The target was the ribosomal subunit interface protein from Mycoplasmatota, possibly a single domain of it.

Target sequence: MNFTIRWKDCKKSDAIANHLQNKMDNFQDFHFVEDDGKVEIVYYAKQNKYTCRMNVHVKTKGIIRAEANAYDVITSINDCANKITDQLRRVKTQFKDR

Starting design, a 90-residue minibinder: MSEREREAIRELRRALRRILEDEERGVSPEEVGRRTREAFEEALRRVGMSREEFAENYVINLNLILNIIAFVEGAIPVNSLIAALRRALR

Structure prediction before any mutation:
């Protein structure tokens, strides 16, 4: 999937970006997921928390979004990706064609 | 997996658990970070791998390994590394 990453109050990381690439590519296992997405990674220093936000384009449905917070960035990504996948599963079951 | 690789993983896990125990006893976050970097770099030298190769080949505890790599890259603060250690090793 082609996507952009916005890094807010945190440094870019190849390890994080590669992990995001793997998660975003897995969404395309759903044939109705488009090849365009957006990710934001935010660090909140006072709370020592990361927020991951994801936007994924779905044919005929528009944009689906999710957000997750965690004390480490990798968990925030994994939890956010799981929320997107749960939404994609609901979209799949709404279609009569499985 | 070779015996060298298995031993390096076991030694890394033991070192990280000791570091977490020391953190709980009051070792500073800065020292926790330094010891974690040293333990990880030693494991890489013993198996002759890059950070990327290690993450690809040793996916058990992948979340922890990715947090360590991000810390070594300078991309996350030590308190985020400590949170990852606690999640994986408690």
């Amino acid at each position: 999937m082609n996507f952009t990453i916005r890094w807010k109050d945190c440094k870019k990381s190849d390890a994080i970006a590669n992990h995001l690439q793997n998660k975003m590519d897995n969404f395309q296992d759903f044939h109705f997921v488009e090849d365009d997405g957006k990710v934001e990674i935010v660090y909140y220093a006072k709370q020592n928390k990361y927020t991951c936000r994801m936007n994924v384009h779905v044919k005929t449905k528009g944009i689906i979004r999710a957000e997750a917070n965690a004390y480490d960035v990798i968990t925030s990504i994994n939890d956010c990706a799981n929320k997107i996948t749960d939404q994609l599963r609901r979209v799949k079951t709404q279609f009569k064609d499985r | 997996m070779s015996e060298r690789e298995r031993e390096a993983i076991r030694e890394l896990r033991r070192a990280l658990r000791r570091i977490l125990e020391d953190e709980e006893r009051g070792v500073s976050p800065e020292e926790v970070g330094r010891r974690t970097r040293e333990a990880f770099e030693e494991a890489l030298r013993r198996v002759g791998m890059s950070r990327e190769e290690f993450a690809e080949n040793y996916v058990i505890n992948l979340n922890l390994i990715l947090n360590i790599i991000a810390f070594v890259e300078g991309a996350i603060p030590v308190n985020s590394l400590i949170a990852a250690l606690r999640r994986a090793l408690r």

The target's site spanned two helices, one bearing Ala15, Ile16 and His19, the other Ile74, Thr75 and Asn78. Loops contributed Ser13, Tyr71 and Asp72, and strands added Tyr43 and Asn48. The binder met this surface with its fourth and fifth helices and the loop between them.

All structures and binding outcomes here were computed, not measured. Each candidate was compared with the parent sequence, the best design up to that point, and its changes were carried forward only where stated.

## Candidate 1: L20S and N67S

Binder Leu20, in the first helix, had no steady target contact, while Asn67, in the fourth, hydrogen-bonded to target Asp72 and packed against it and Ile74. Predicted binding deteriorated. Ser67 kept the hydrogen bond but lost the packing, a plausible cause, though L20S may have contributed.

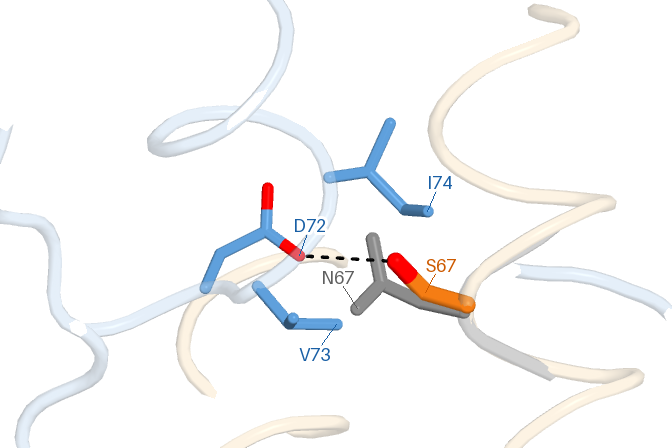
N67S beside target Asp72, Val73 and Ile74, with the old side chain gray, the new one orange and target residues blue. Throughout, dashed lines are the polar contacts of just the one model drawn; a bond that most other predictions lack is treated as absent in the text.

## Candidate 2: L62R

Leu62, in the binder's fourth helix, made no lasting contact with the target. The variant was predicted to associate more readily and became the parent sequence. Arg62 found no steady partner either, so the contacts did not explain the gain.

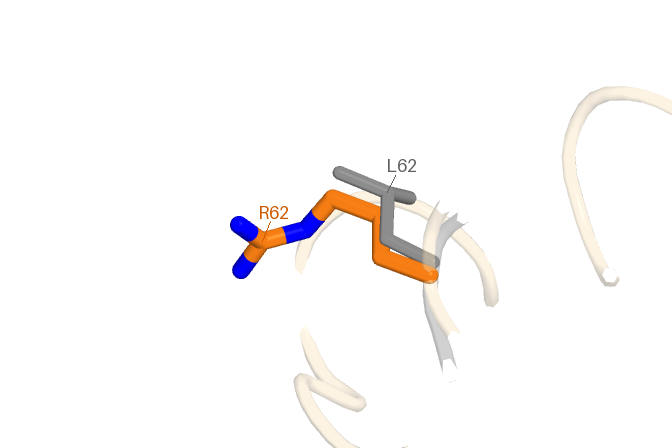
L62R, with no target residue near enough to draw.

## Candidate 3: A75Q and S80N

Binder Ala75, in the connecting loop, rested against target Ser13, and Ser80, in the fifth helix, hydrogen-bonded to the backbone of target Tyr71. The computed effect was strongly unfavorable, and no reliable bound arrangement emerged. Either larger side chain may have crowded the interface.

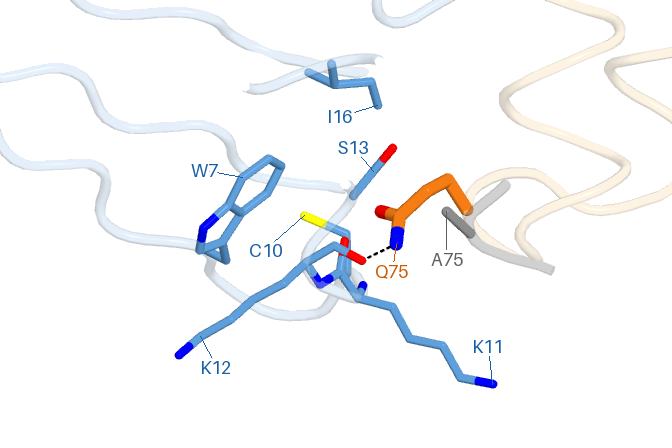
A75Q near target Lys11, Lys12, Ser13 and Ile16.

## Candidate 4: I9V and N63D

Binder Ile9, in the first helix, had no steady target partner; Asn63, in the fourth, touched target Ile74 and hydrogen-bonded to Asn78. Modelled binding was about as strong as in the parent sequence. Asp63, similar in shape, kept both contacts. Binder Arg62 gained a hydrogen bond to target His19, perhaps offsetting those lost to target Ala15 and Asn48.

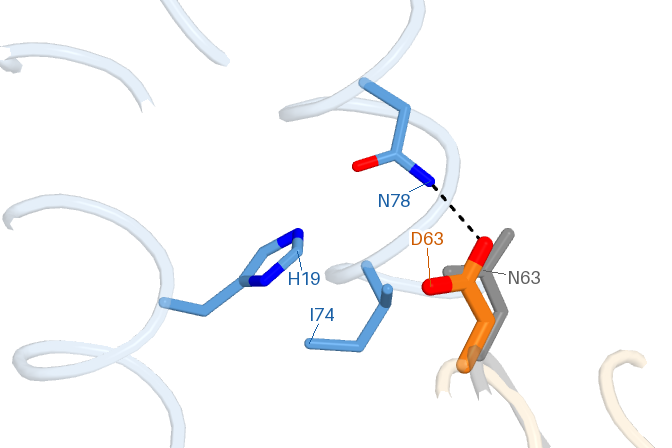
N63D with target His19, Ile74 and Asn78.

## Candidate 5: N63D and S80G

Binder Asn63 engaged target Ile74 and Asn78, and Ser80 bonded to the backbone of target Tyr71. Binding was predicted to weaken. Asp63 retained its contacts, but Gly80 only grazed target Tyr71 and Asp72. Since N63D had been tolerated in candidate 4, glycine was the likelier culprit, removing a hydroxyl and possibly loosening the helix.

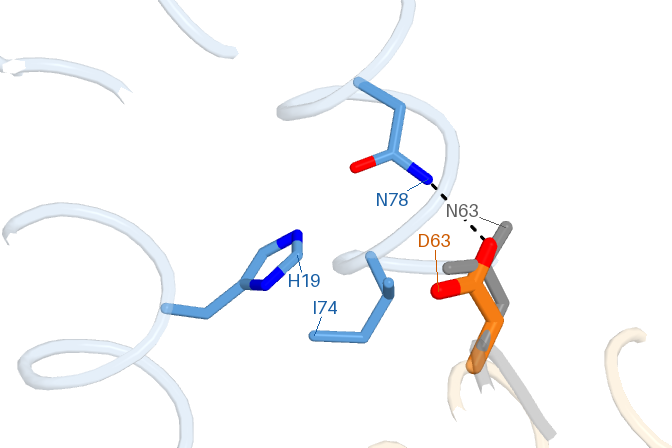
N63D facing target His19, Ile74 and Asn78.

## Candidate 6: N79P

Asn79, early in the binder's fifth helix, hydrogen-bonded through its backbone to target Asn48. The variant was expected to associate about as readily as the parent sequence. Pro79 kept that bond and added packing on Asn48. Proline often fits a helix's first turn, which may explain the tolerance.

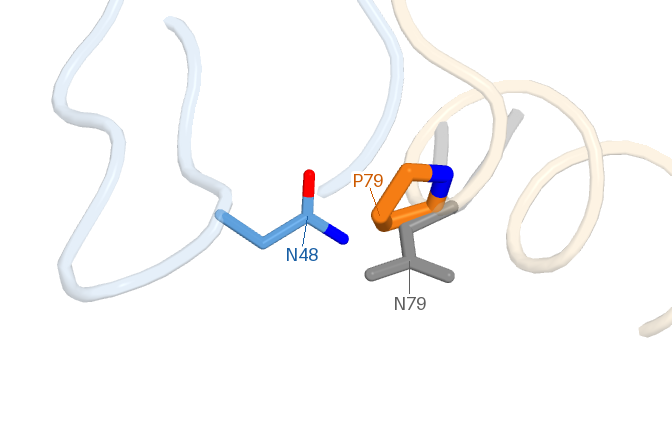
N79P beside target Asn48.

## Candidate 7: Y58F and I60R

Tyr58 and Ile60, in the loop before the binder's fourth helix, lacked steady target contacts. The predicted effect was favorable, and both changes entered the parent sequence. Neither new residue engaged the target. Binder Glu73 lost a repulsive approach to target Asp14, but also a hydrogen bond to the Ala15 backbone, leaving the reason unclear.

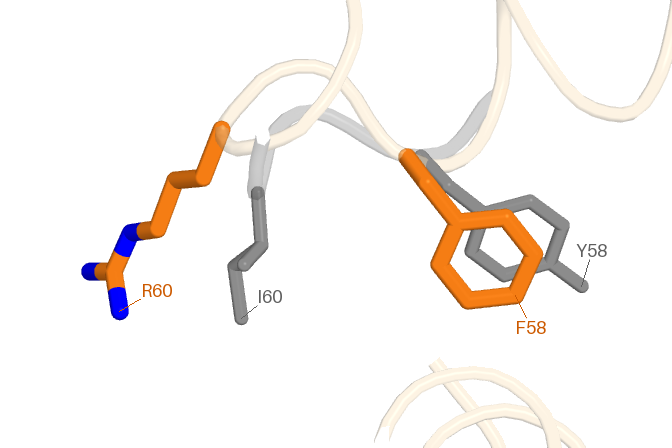
Y58F and I60R, with no target residue close enough to show.

## Candidate 8: N67M and A75L

Binder Asn67 contacted target Asp72 and Ile74, and Ala75 lay against target Ser13. Modelled binding was far weaker, with no dependable placement of the binder. Methionine could not replace the amide's hydrogen bond, and leucine may have been too bulky; their effects were not separated.

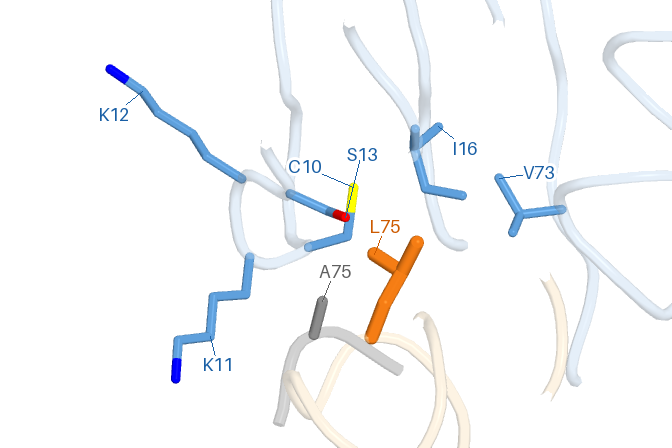
A75L near target Lys11, Ser13, Ile16 and Val73.

## Candidate 9: E73R

Glu73, at the end of the binder's fourth helix, only brushed target Ser13, Asp14 and Ala15. Predicted binding deteriorated sharply. Arg73 formed no steady contact, even with the oppositely charged Asp14, and binder Ile69, Ala70 and Ala75 lost their packing on target Ala15, Ile16 and Ser13. Glutamate may suit the partial positive charge at the start of this target helix, whereas arginine apparently displaced the whole patch.

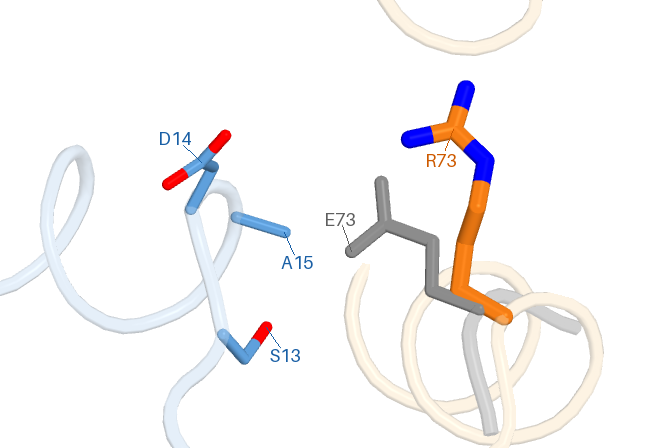
E73R beside target Ser13, Asp14 and Ala15.

## Candidate 10: E73F and A75L

Binder Glu73 skimmed target Ser13 through Ala15, while Ala75 touched Ser13. The variant was predicted to associate far less readily, and its bound position was uncertain. Two bulky hydrophobic groups probably fitted poorly against this largely polar edge.

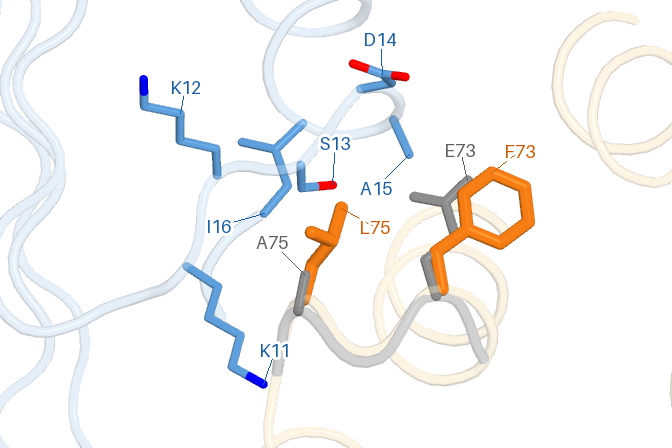
E73F and A75L laid onto the earlier design's pose, near target Lys11 through Ile16.

## Candidate 11: N67Y and R87Y

Binder Asn67 met target Asp72 and Ile74; Arg87, in the fifth helix, lay against target Thr75 and hydrogen-bonded to it. The computed effect was highly unfavorable, yielding no trustworthy complex. Rigid rings probably could not reproduce these polar contacts, though neither change was tested alone.

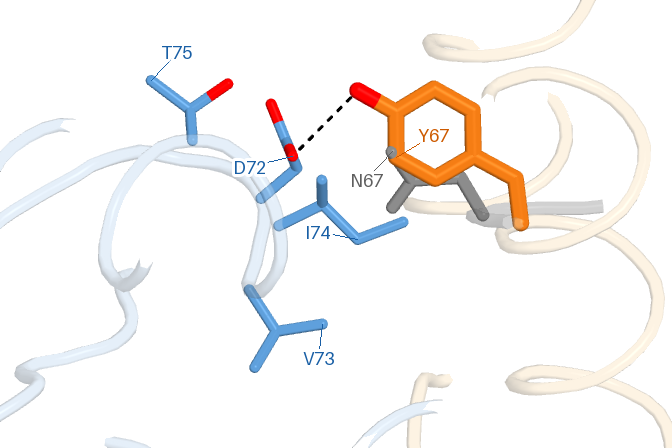
N67Y with target Asp72, Val73, Ile74 and Thr75.

## Candidate 12: N63I and E73Y

Binder Asn63 contacted target Ile74 and Asn78, and Glu73 lightly touched target Ser13 through Ala15. Predicted binding was much weaker. Ile63 still packed on Ile74 but could not hydrogen-bond to Asn78. Tyr73 found no stable partner, and binder Ile69 lost contact with target Ala15. Both ends of the helix's contact strip probably suffered.

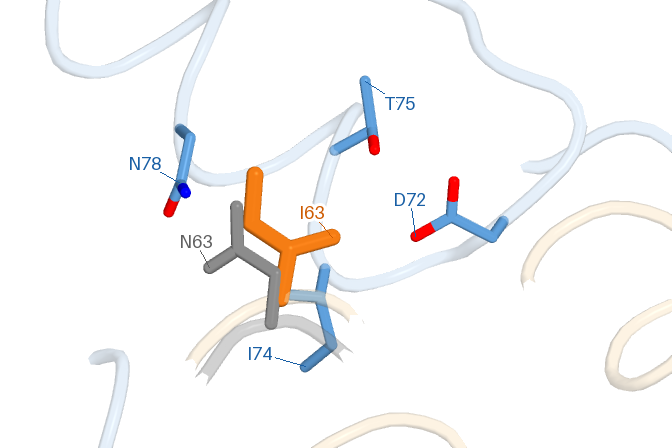
N63I near target Asp72, Ile74, Thr75 and Asn78.

## Candidate 13: A83L

Ala83, in the binder's fifth helix, sat against target Tyr71. Modelled binding worsened greatly. Leu83 still touched Tyr71, but binder Asn79 lost its bond to target Asn48, while Glu73 gained hydrogen bonds to the target backbone and approached the like-charged Asp14. The extra bulk probably shifted how the binder sat.

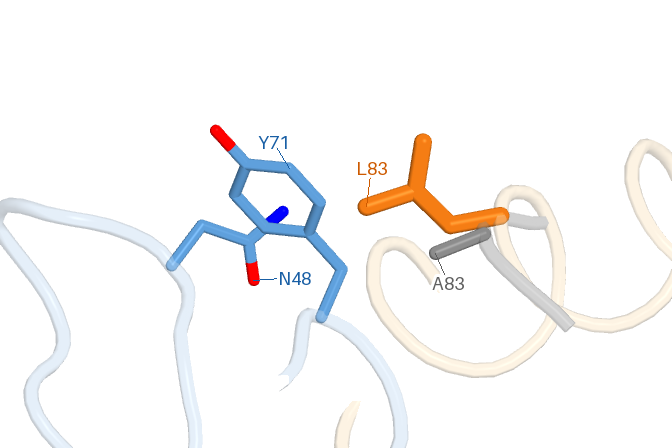
A83L with target Asn48 and Tyr71.

## Candidate 14: S50F and A75D

Binder Ser50, in a loop, had no steady target contact, and Ala75 rested on target Ser13. The variant was expected to associate less readily. Asp75 kept that packing and added a hydrogen bond to Ser13, and the binder's Gly74 backbone bonded to target Lys11. However, binder Ala70 left target Ile16, a hydrophobic contact that may have mattered more. S50F's share remained unknown.

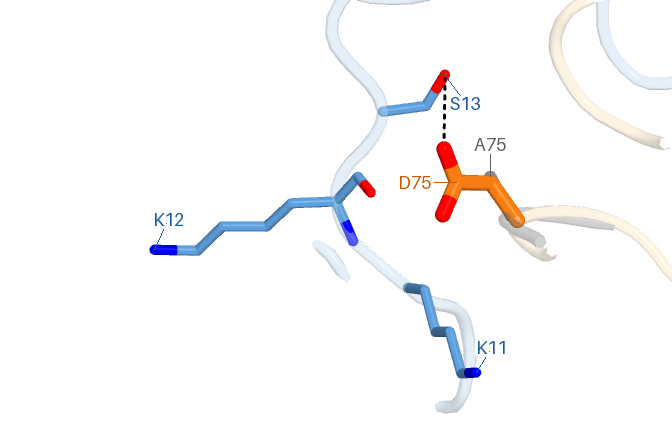
A75D beside target Lys11, Lys12 and Ser13.

## Candidate 15: N63D and L66I

In the binder's fourth helix, Asn63 engaged target Ile74 and Asn78, and Leu66 lay against His19 and Ile74. The predicted effect was unfavorable. Both replacements kept those contacts and Ile66 also reached target Ala15, but neighboring packing on target Asp72 and Ser13 disappeared, as did the Asn48 bond. Isoleucine's branching near the backbone may have disturbed the fit.

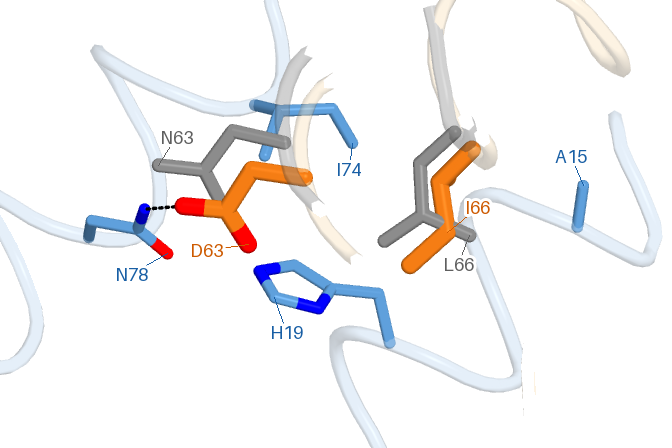
L66I and N63D with target Ala15, His19, Ile74 and Asn78.

## Candidate 16: N63D and N79P

Binder Asn63 contacted target Ile74 and Asn78, while the Asn79 backbone bonded to target Asn48. Computed binding was stronger, and both changes joined the parent sequence. Those contacts persisted, Pro79 added packing on Asn48, and binder Arg62 hydrogen-bonded to target His19, although Glu73 neared target Asp14. Each change had appeared in a neutral candidate on an earlier parent sequence, so small benefits may have combined or depended on the newer background.

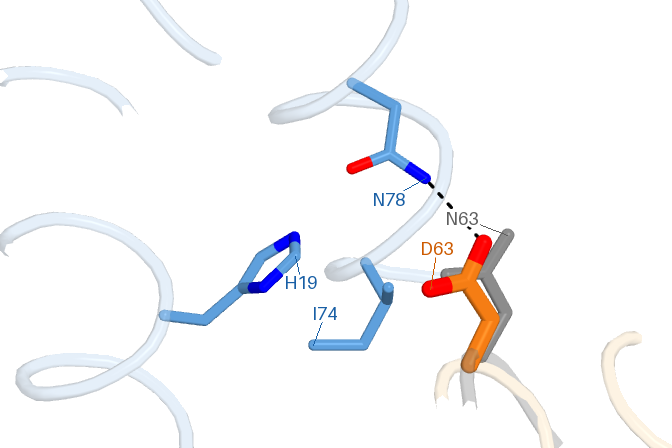
N63D near target His19, Ile74 and Asn78.

## Candidate 17: N67Y and E73R

Binder Asn67 held target Asp72 and Ile74, and Glu73 hydrogen-bonded to target Ser13 close to Asp14. Predicted binding fell steeply, and the binder could not be placed reliably. Arginine at 73 had already been damaging alone, and tyrosine at 67 may have added crowding.

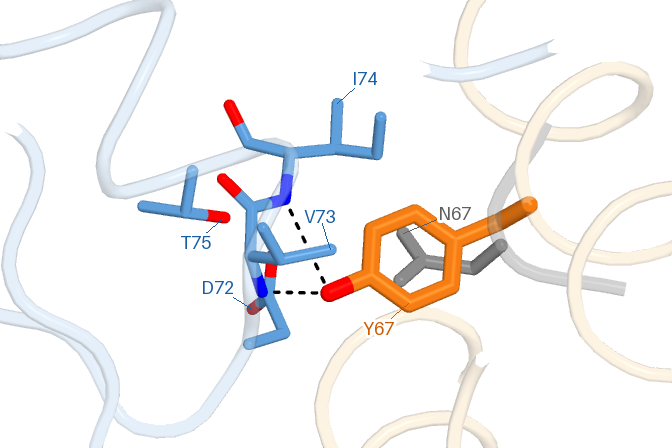
N67Y facing target Asp72 through Thr75.

## Candidate 18: V27A and R62V

Binder Val27, in a loop, had no lasting target contact, whereas Arg62 hydrogen-bonded to target His19. The variant was predicted to associate much less readily. Val62 lost that contact, though the binder's Ser80 backbone gained a bond to target Asn48. Losing arginine was the likelier cause, consistent with candidate 2, but V27A was not tested separately.

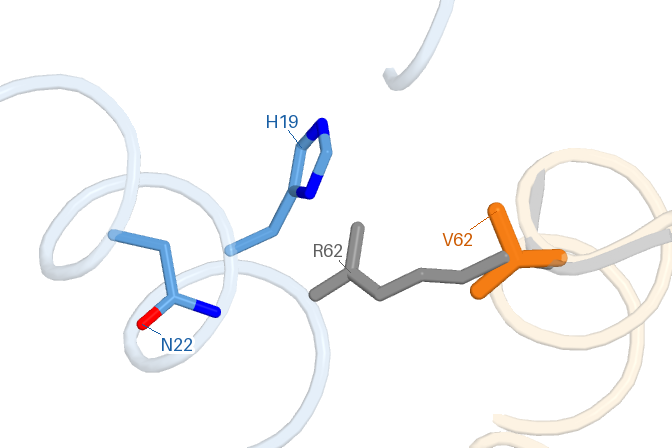
R62V beside target His19 and Asn22.

## The resulting design

Candidate 16 was the best overall, with predicted binding far better than the starting design's. It carried Y58F, I60R, L62R, N63D and N79P.

Final sequence: MSEREREAIRELRRALRRILEDEERGVSPEEVGRRTREAFEEALRRVGMSREEFAENFVRNRDLILNIIAFVEGAIPVPSLIAALRRALR

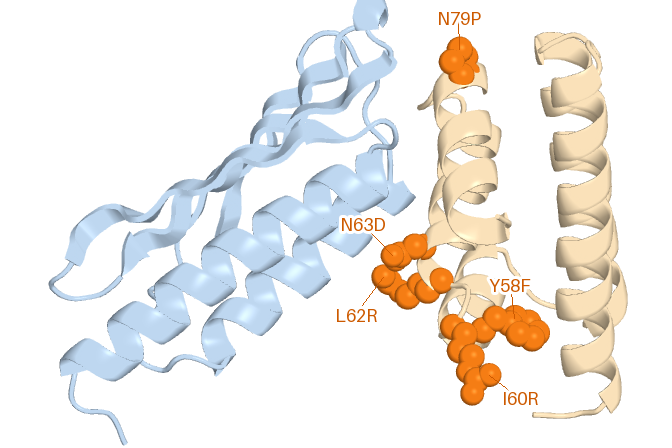
The final complex, with the target pale blue, the binder pale orange and side chains differing from the start as orange spheres.

The predictions favored a fourth helix combining close packing with polar anchors. Binder Leu66 covered target His19 and Ile74, while Ile69 and Ala70 covered target Ala15 and Ile16. Around them, hydrogen bonds ran from binder Asn67 to target Asp72, from aspartate or asparagine at 63 to Asn78, from Arg62 to His19, and from Glu73 to Ser13.

Beyond that helix, they favored small side chains at binder positions 75 and 83, against target Ser13 and Tyr71. Binder Pro77 and Pro79 rested on target Tyr43 and Asn48, and Arg87 supplied a salt bridge to target Asp72 and a hydrogen bond to Thr75. Binder Phe58 and Arg60 helped as a pair without steady target contacts.

The clearest things to avoid, from single changes, were leucine at binder position 83 and arginine at 73, despite the nearby negative charge on the target. Paired changes also argued, less directly, against larger residues at 75, aromatics at 73, isoleucine at 63 or 66, and replacing Arg62, Asn67 or Ser80.